# Shaping an antibody against FMN reductase, side chain by side chain

An arginine projected from a helix in the middle of the binding site, with glutamates nearby and a patch of hydrophobic side chains alongside. It belonged to the target, an FMN reductase (NADPH) from Betaproteobacteria, and the binder facing it was an antibody Fv. All structures and binding outcomes here were computational predictions, and none came from an assay.

Target sequence: MSNRIAIIAGSPSEGSRSAALAGHAAERLAARGIATRTVHVRRLPAEELLQARSGIGTSEALRTIAESAAVVIATPVYKASFSGLLKVFLDLLPIDGLRGKAVLPLATGASPGHMLALDYGLRPVLAALGAYPVLPSVYGLDSQLTNPAEGRLVIEPVLELRLLEGVDRLAEAVRKSAPVQHTLHEATLT

Starting antibody: VH: EVQLVQSGAEVKKPGESLRISCKGSGYSFTSPAIEWVRQMPGKGLEWMGDIISSFGVITYSPSFQGHVTISADKSISTAYLQWSSLKASDTAMYYCARELGLSRRVFAYWGQGTLVTVSS VL: DIVMTQTPLSLPVTPGEPASISCKSSQSLFDSDDKVDMVTWYLQKPGQSPQLLIYWASKRFSGVPDRFSGSGSGTDFTLKISRVEAEDVGVYYCQNSLNLHVTFGQGTKLEIK

Co-folded model of the target and the binder:
Amino acid sequence: MSNRIAIIAGSPSEGSRSAALAGHAAERLAARGIATRTVHVRRLPAEELLQARSGIGTSEALRTIAESAAVVIATPVYKASFSGLLKVFLDLLPIDGLRGKAVLPLATGASPGHMLALDYGLRPVLAALGAYPVLPSVYGLDSQLTNPAEGRLVIEPVLELRLLEGVDRLAEAVRKSAPVQHTLHEATLT
Amino acid sequence: EVQLVQSGAEVKKPGESLRISCKGSGYSFTSPAIEWVRQMPGKGLEWMGDIISSFGVITYSPSFQGHVTISADKSISTAYLQWSSLKASDTAMYYCARELGLSRRVFAYWGQGTLVTVSS
Amino acid sequence: DIVMTQTPLSLPVTPGEPASISCKSSQSLFDSDDKVDMVTWYLQKPGQSPQLLIYWASKRFSGVPDRFSGSGSGTDFTLKISRVEAEDVGVYYCQNSLNLHVTFGQGTKLEIK
């Protein structure tokens, strides 16, 4: 298993705040020397997702998850829960598809009253998939995030601090679980 | 070291079934994927498909979909390629391969090959 | 599917001289996540399994002599051997490593004149 971290972007919208927050997490991970690869669920073939059947288009995404030591999951809050698009992707994973993987949940939404939506709706699904540990979720209000079409993501400093703390915990979890070597080149297995 | 050891050469008749094997050692068999590659006599390499045994995900090249079955038994670190009814056109060398860790679709380790001859 | 086109298909070379093999893809092989061009080169010596030479367009695999080098970007890639030796005889293949659906070039047979 590589030391790569997968990012699952569960928003149906291009340029979503949750995807932008996950992108900032990826920049932090890269600064720590940790490779990432993003699965943009909205770009996957709809027939494969809706039929709960992997094909060529979703098999690459599933391979990305299989090969990763940990996962960042990013979702908007829709109807007081995580996105339906994220759920249909998670349904393609095998029953223990997140076993041995640390998970950092990220969510964005309009209302502080939905802060528990991520924990109540998403954590049981992650537990059923065998994820451990599931780190404290990072929930950003839409008002704390400005994702301009031409410019840098603007994140309120308090949210950014919570994100970076969550990302650093995820990186530590990957380092503790690394089987043998710290190298990321061709000699990862013997 | 990473090693892939394939089952021995086979001589078969059209219509017979066959399963050939690829046993891996020196790495975690469940990830990365195990690949199957065909080389017809005097021809180039053709990717047939792969399996990620940890996820049970099998991908076939369109040219081979429905013509072969790829499977694995992770308890003995072994991948399989199987035909239910061989044809003379299945005469070829069959290789298994394994990806280099972080470098997807880079086949760093290859089995020695299994020659399958199908003739009446 | 991404078509990989190699030229030449046959390459007779005098020992000690350089050799160059071109590989062109029908689409860009640049991977935005890893920021590398995802082309891979193999050598299949007579009677042997393929062996990895170069991946990510230019990175030599462990144990590959430094007379082998890869270059190129986008859709145009080249494998070079600075000084061909007798042990370099065989068929060279380029491969699309970008897509899940792997495709190979037709192969270039390198022979000693």

The prefixes H: and L: mark the antibody's heavy and light chains, and residues without a prefix belong to the target. Numbering runs sequentially along each chain and follows no antibody scheme.

In the starting model, that arginine, Arg63, formed salt bridges with H:Glu35, H:Asp50 and H:Glu99. Aspartates in CDR-L1 paired with Arg37 and Arg4, while H:Phe55 covered the hydrophobic patch. Each step made changes to the template, meaning the best design so far.

## Step 1: H:R104Y + L:F61N

H:Arg104, in CDR-H3, formed a salt bridge with Glu60 and a hydrogen bond to Thr64, and lay against Arg37 and Arg63 despite sharing their charge. L:Phe61, in CDR-L2, had no steady contact with the target.

Predicted affinity was lower, and the starting design remained the template. H:Tyr104 offered only a hydrogen bond to Glu60, and L:Asn61 found no partner. The antibody also shifted, breaking the hydrogen bond from H:Thr59 to Ser59. A neutral hydroxyl was probably a poor substitute for a positive charge beside Glu60, though the light-chain change could have contributed.

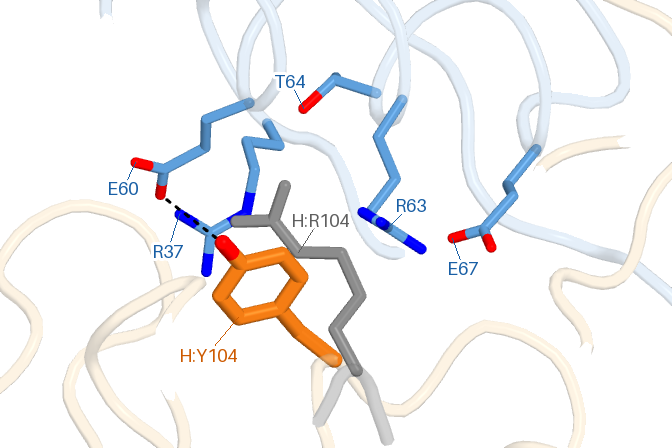
H:R104Y near Arg37, Glu60, Arg63 and Thr64, with the old side chain in gray, the new one in orange and target residues in blue. Each close-up shows one of several predicted models, with close polar atoms joined by dashes; a bond that most other predictions lack is treated as absent in the text.

## Step 2: H:R104D + L:Y55N

Here the arginine paired with Glu60 became an aspartate, reversing its charge. The framework residue L:Tyr55, which made no lasting target contact, became asparagine.

Predicted affinity was far lower, and both changes were dropped. The variant had no reliable pose from which to read contacts. A short, negative side chain would be expected to repel Glu60, and losing a framework aromatic may also have unsettled the neighbouring loops.

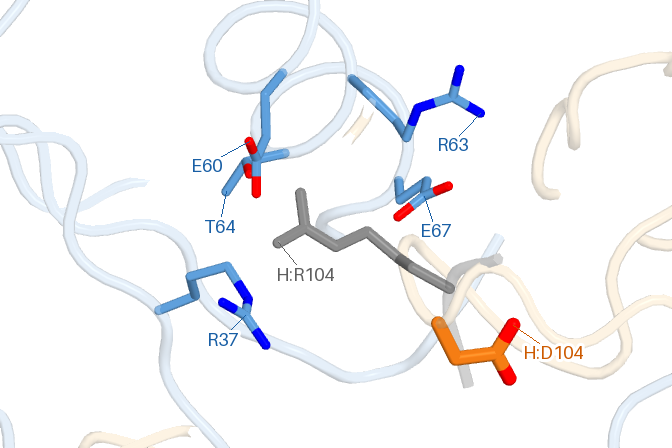
H:R104D, laid onto the template's pose, with Arg37, Glu60, Arg63 and Thr64.

## Step 3: H:L100Y + H:R104D

The same reversal beside Glu60 came with a different companion, a tyrosine in place of H:Leu100. That CDR-H3 leucine had no steady hold on the target.

The pair gave lower predicted affinity, so the template stood. Again the pose was too uncertain to interpret. Aspartate at H:104 was common to this loss and the previous one, making it the likely cause, although it was never tested alone.

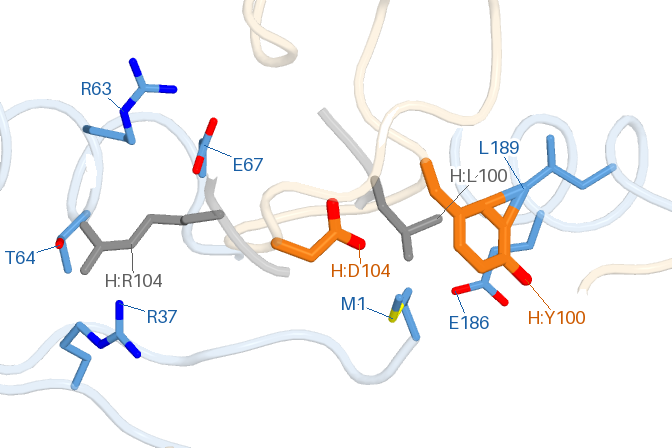
H:R104D and H:L100Y, with target residues including Arg37, Arg63, Glu67 and Leu189.

## Step 4: H:F55Y + H:R105K

H:Phe55, in CDR-H2, rested on the patch formed by Leu62, Ile65, Ala66, Leu93, Pro94 and Gly97. H:Arg105, in CDR-H3, sat near the like charge of Arg63.

This variant was set aside with lower predicted affinity. H:Tyr55 gained a hydrogen bond to the Gly97 backbone but no longer packed against Ile65, while H:Lys105 kept a positive charge beside Arg63. The pose moved, and the backbone of H:Leu102 lost its hydrogen bond to Arg4. Accommodating a hydroxyl on this greasy surface may have cost more than the new bond returned.

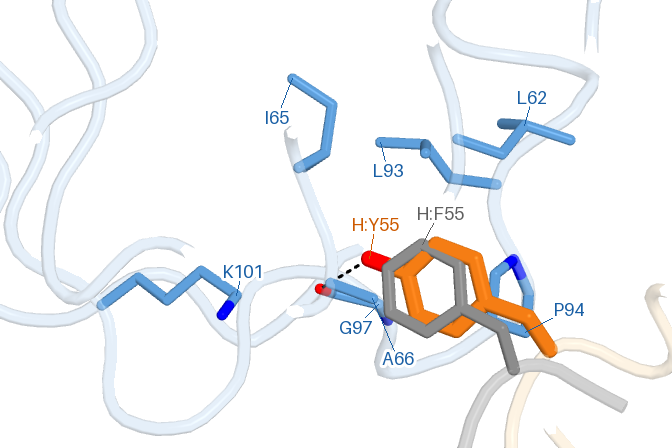
H:F55Y among Leu62, Ile65, Ala66, Leu93, Pro94 and Gly97.

## Step 5: H:F55W + L:L100Y

The phenylalanine on the hydrophobic patch became tryptophan. In CDR-L3, tyrosine replaced L:Leu100, which had touched Ile56, Ser59 and Glu60.

Predicted affinity was higher, and this design became the template. H:Trp55 kept the whole patch, including Ile65, and L:Tyr100 lay against Ser59, Glu60 and Arg63. H:Thr59 gained packing with Ile56 and Ser59, though L:Asp34 lost its salt bridge to Arg4. The broader indole ring plausibly buried more hydrophobic surface, but its effect could not be separated from the tyrosine's.

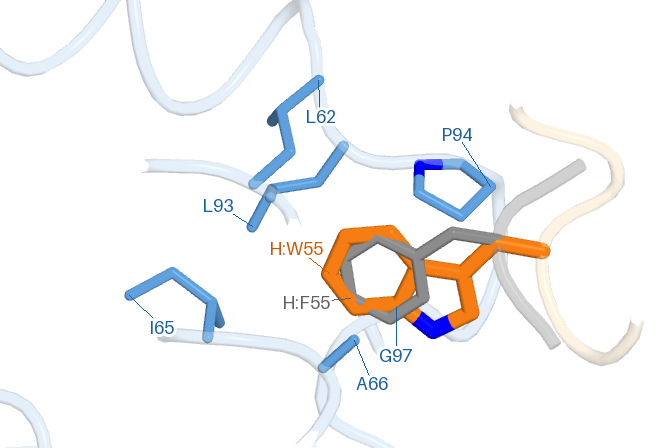
H:F55W among Leu62, Ile65, Ala66, Leu93, Pro94 and Gly97.

## Step 6: H:S28N + H:S31G

Both changes fell in CDR-H1, where H:Ser28 had no regular partner and H:Ser31 only grazed Glu67.

The result was lower predicted affinity, and neither change was kept. The new residues made no steady contacts, yet the antibody moved. The H:Leu102 backbone let go of Arg4 and H:Arg104 lost its packing against Glu60, although L:Asp34 regained Arg4. Glycine may have loosened the loop, but the local contacts did not explain the loss.

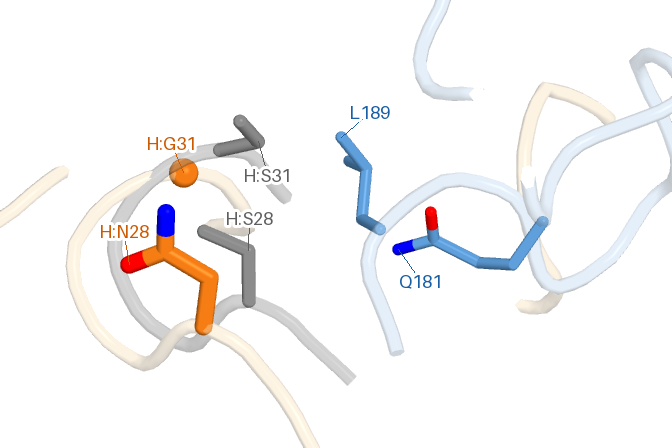
H:S31G and H:S28N, shown with Gln181 and Leu189.

## Step 7: H:P32R + H:V57L

H:Pro32, in CDR-H1, lay at the edge of contact with Glu67. H:Val57, in CDR-H2, just brushed Ser54 and Leu62.

Together the changes gave higher predicted affinity, and both entered the template. H:Arg32 formed salt bridges with Glu67 and Glu186, and H:Leu57 packed against Leu62 and Arg63. In the adjusted pose, the H:Ala33 backbone hydrogen-bonded to Glu67, H:Trp55 did so to the Gly97 backbone, and H:Ile52 traded Arg63 for Glu67. Each longer side chain seemed to close a gap with suitable chemistry, one bringing a positive charge to acids and the other a hydrocarbon to a leucine.

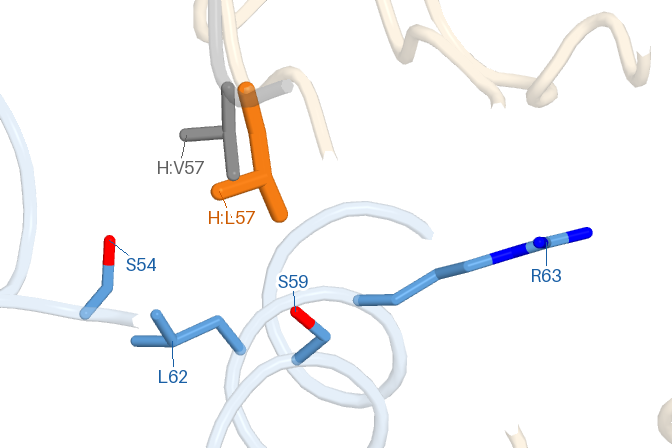
H:V57L beside Ser54, Ser59, Leu62 and Arg63.

## Step 8: H:I52L + L:N99R

H:Ile52, in CDR-H2, pressed against Ala66 and Glu67. L:Asn99, in CDR-L3, had no consistent target contact.

Predicted affinity rose again, making this the new template. H:Leu52 only skimmed Arg63 and Ala66, and L:Arg99 had no steady partner. As the pose shifted, L:Asp33 packed against Arg37 and L:Asp34 recovered its salt bridge with Arg4. Meanwhile, H:Arg32 and H:Ala33 lost their bonds to Glu67, and H:Trp55 lost its hydrogen bond to Gly97.

The changed residues' own contacts did not account for the gain. It may have come from a better seating of CDR-L1 against the target's arginines.

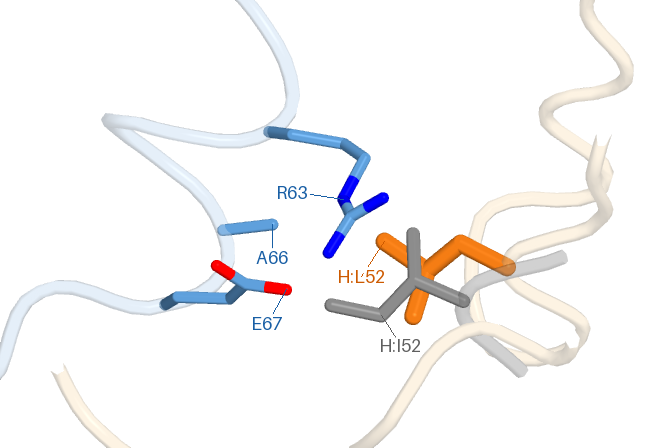
H:I52L next to Arg63, Ala66 and Glu67.

## Step 9: H:R104K + L:Y100T

In this template, H:Arg104 leaned on Arg37 and formed a salt bridge with Glu60. L:Tyr100 packed against Glu60 and Arg63 and hydrogen-bonded to the latter.

Predicted affinity fell, leaving the step 8 template in place. H:Lys104 preserved the salt bridge, but L:Thr100 touched only Ile56, and H:Thr59 lost its hydrogen bond to Ser59. The contacts suggested that threonine was too short to reach Glu60 and Arg63, although a cost from the lysine could not be excluded.

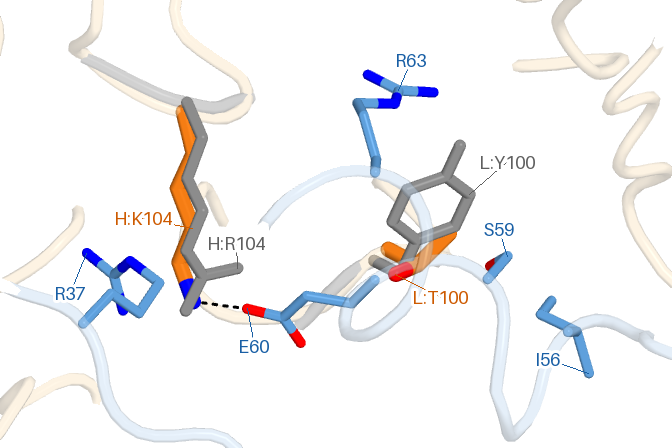
H:R104K and L:Y100T with Arg37, Ile56, Ser59, Glu60 and Arg63.

## Step 10: H:T59Y + H:R105N

H:Thr59, in CDR-H2, sat against Ile56 and Ser59 and hydrogen-bonded to the serine. H:Arg105 was still close to the positive charge of Arg63.

The variant had far lower predicted affinity and was discarded. H:Tyr59 kept the packing without the hydrogen bond, and H:Asn105 fell out of contact. The pose changed, and H:Glu99 lost its salt bridge to Arg63. Relieving an apparent repulsion was therefore not enough. The bulky tyrosine may have displaced the antibody, or H:Arg105 may have helped to hold CDR-H3 in shape.

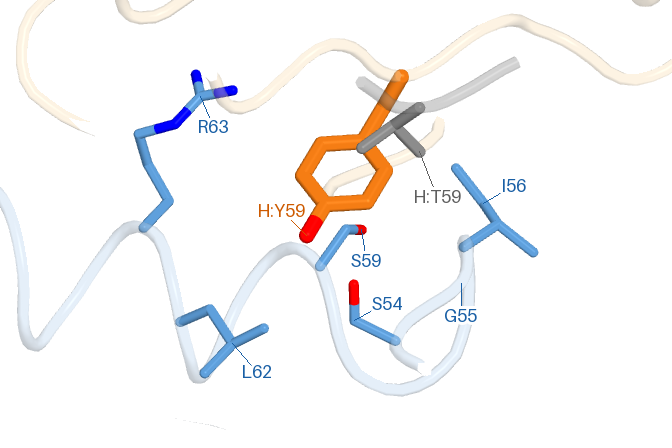
H:T59Y with target residues including Ile56, Ser59, Leu62 and Arg63.

## Step 11: H:R32S + L:Y100K

Serine replaced H:Arg32, which by now made only glancing contact with Glu67. Lysine replaced L:Tyr100, the ring lying against Glu60 and Arg63.

Predicted affinity dropped sharply, and the template was retained. H:Ser32 had no steady contact, while L:Lys100 touched Ile56 and brought a positive charge close to Arg63. In the shifted pose, H:Arg105 left Arg63 and paired with Glu60, but H:Glu35 lost its salt bridge to Arg63. The lysine probably disturbed the acidic surroundings of that arginine. As in step 10, a large loss coincided with a broken bridge to Arg63.

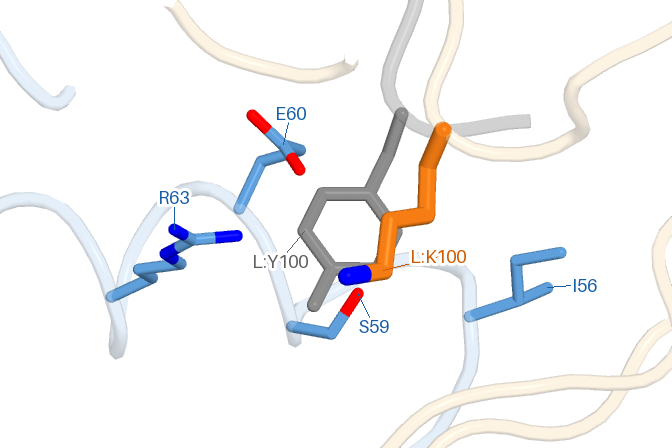
L:Y100K near Ile56, Ser59, Glu60 and Arg63.

## Step 12: H:E99Y + H:L102R

Both positions lay in CDR-H3. H:Glu99 paired with Arg63 while sitting near the like charge of Glu67, and H:Leu102 hydrogen-bonded to Arg4 through its backbone.

These changes lowered predicted affinity and were not carried forward. H:Tyr99 packed against Glu67 and hydrogen-bonded to it, but the bridge to Arg63 was gone. H:Arg102 touched Met1 and lost the bond to Arg4, perhaps because the arginines repelled each other. The new contacts apparently did not make up for the old ones.

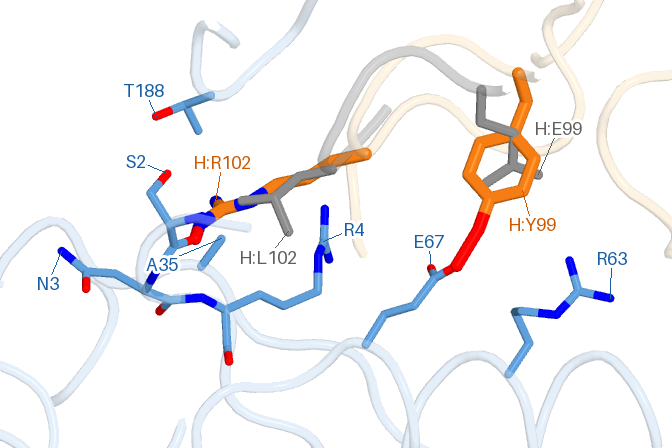
H:L102R and H:E99Y with target residues including Ser2, Arg4, Arg63 and Glu67.

## Step 13: H:L57V + H:G101E

H:Leu57, which rested on Leu62, went back to valine. Glutamate replaced H:Gly101, a CDR-H3 residue with no stable target contact.

Predicted affinity came out lower, so the template kept its leucine and glycine. Neither new residue engaged the target steadily, and a restored salt bridge from H:Arg32 to Glu67 did not compensate. Valine seemed too short to hold Leu62 in this pose, though replacing a flexible glycine might also have strained CDR-H3.

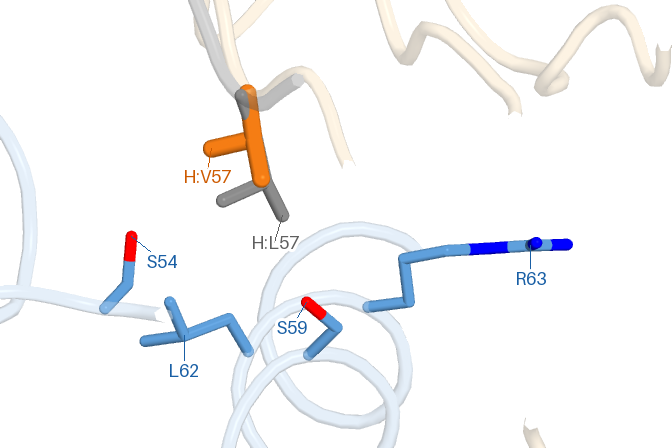
H:L57V beside Ser54, Ser59, Leu62 and Arg63.

## Step 14: H:L102I + L:Y100L

H:Leu102, whose backbone bonded to Arg4, became isoleucine. L:Tyr100, in contact with Glu60 and Arg63, returned to its original leucine.

Predicted affinity was essentially unchanged, and the template stayed. H:Ile102 kept the backbone bond and added packing against Arg4. L:Leu100 lay against Ser59 and Glu60, with a backbone hydrogen bond to the latter, and L:Arg99 took over the Glu60 salt bridge from H:Arg104. Gains and losses appeared to balance, suggesting that tyrosine was not essential at L:100.

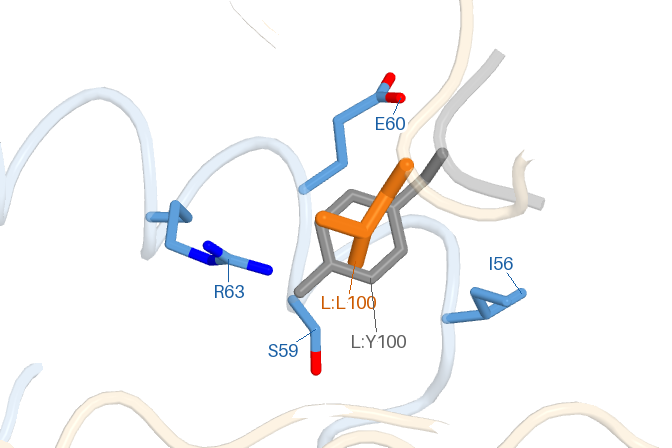
L:Y100L near Ile56, Ser59, Glu60 and Arg63.

## Step 15: H:R32H + H:T59V

Histidine replaced H:Arg32 at the fringe of Glu67. H:Thr59, which touched Ile56 and hydrogen-bonded to Ser59, became valine, similar in shape but lacking the hydroxyl.

The variant's predicted affinity was lower, and it was not adopted. H:Val59 kept the packing but could not make the hydrogen bond, and H:His32 had no lasting contact. As in step 10, the result was consistent with a role for the threonine hydroxyl, though neither step isolated it.

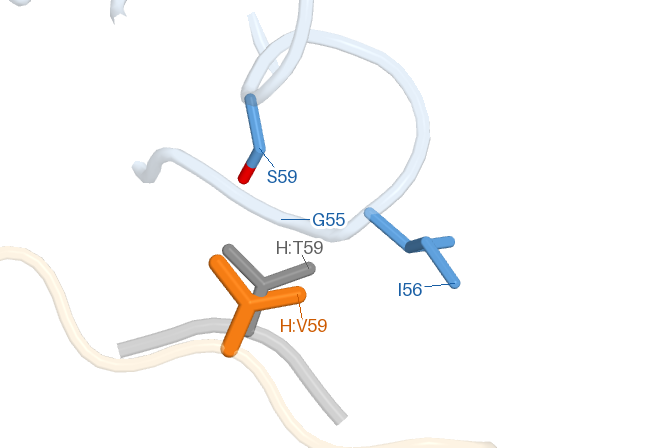
H:T59V with Gly55, Ile56 and Ser59.

## The resulting design

The step 8 design was the best overall, with far higher predicted affinity than the start. It carried H:P32R + H:I52L + H:F55W + H:V57L + L:N99R + L:L100Y, and its interface was modelled with confidence.

Final antibody: VH: EVQLVQSGAEVKKPGESLRISCKGSGYSFTSRAIEWVRQMPGKGLEWMGDILSSWGLITYSPSFQGHVTISADKSISTAYLQWSSLKASDTAMYYCARELGLSRRVFAYWGQGTLVTVSS VL: DIVMTQTPLSLPVTPGEPASISCKSSQSLFDSDDKVDMVTWYLQKPGQSPQLLIYWASKRFSGVPDRFSGSGSGTDFTLKISRVEAEDVGVYYCQNSLRYHVTFGQGTKLEIK

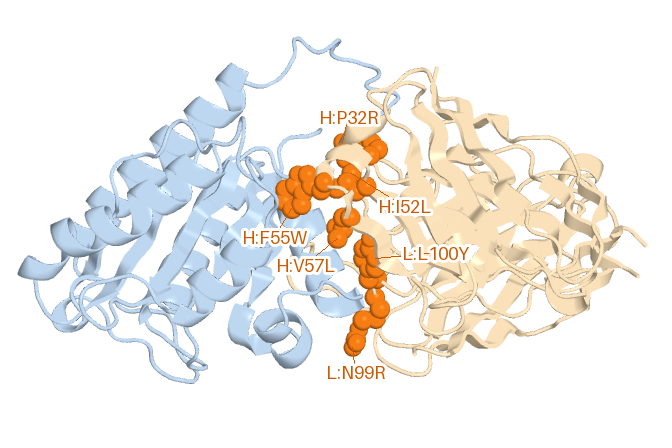
The whole final complex, with the target in pale blue, the antibody in pale orange and side chains that differ from the start as orange spheres.

## What this target wanted from a binder

Because changes came in pairs, preferences at single positions remained inferences. The predictions favored acidic partners for the target's arginines: H:Glu35, H:Asp50 and H:Glu99 around Arg63, and L:Asp31, L:Asp33 and L:Asp34 at Arg37, with L:Asp34 also reaching Arg4. Glu60 was best met by a positive side chain, usually H:Arg104.

On the hydrophobic patch, they favored a large aromatic, tryptophan, at H:55, with leucine at H:57 to reach Leu62. They also favored a small hydrogen-bonding threonine at H:59, tyrosine or leucine at L:100, and leucine or isoleucine at H:102 with its backbone bonded to Arg4. H:Arg32, H:Leu52 and L:Arg99 accompanied gains, but their final contacts did not show why.

The predictions argued against aspartate or tyrosine at H:104, tyrosine at H:55, and threonine or lysine at L:100. They gave no support for removing H:Glu99 or H:Arg105 merely because each sat near a like charge, and every variant seen to lose a salt bridge to Arg63 had lower predicted affinity.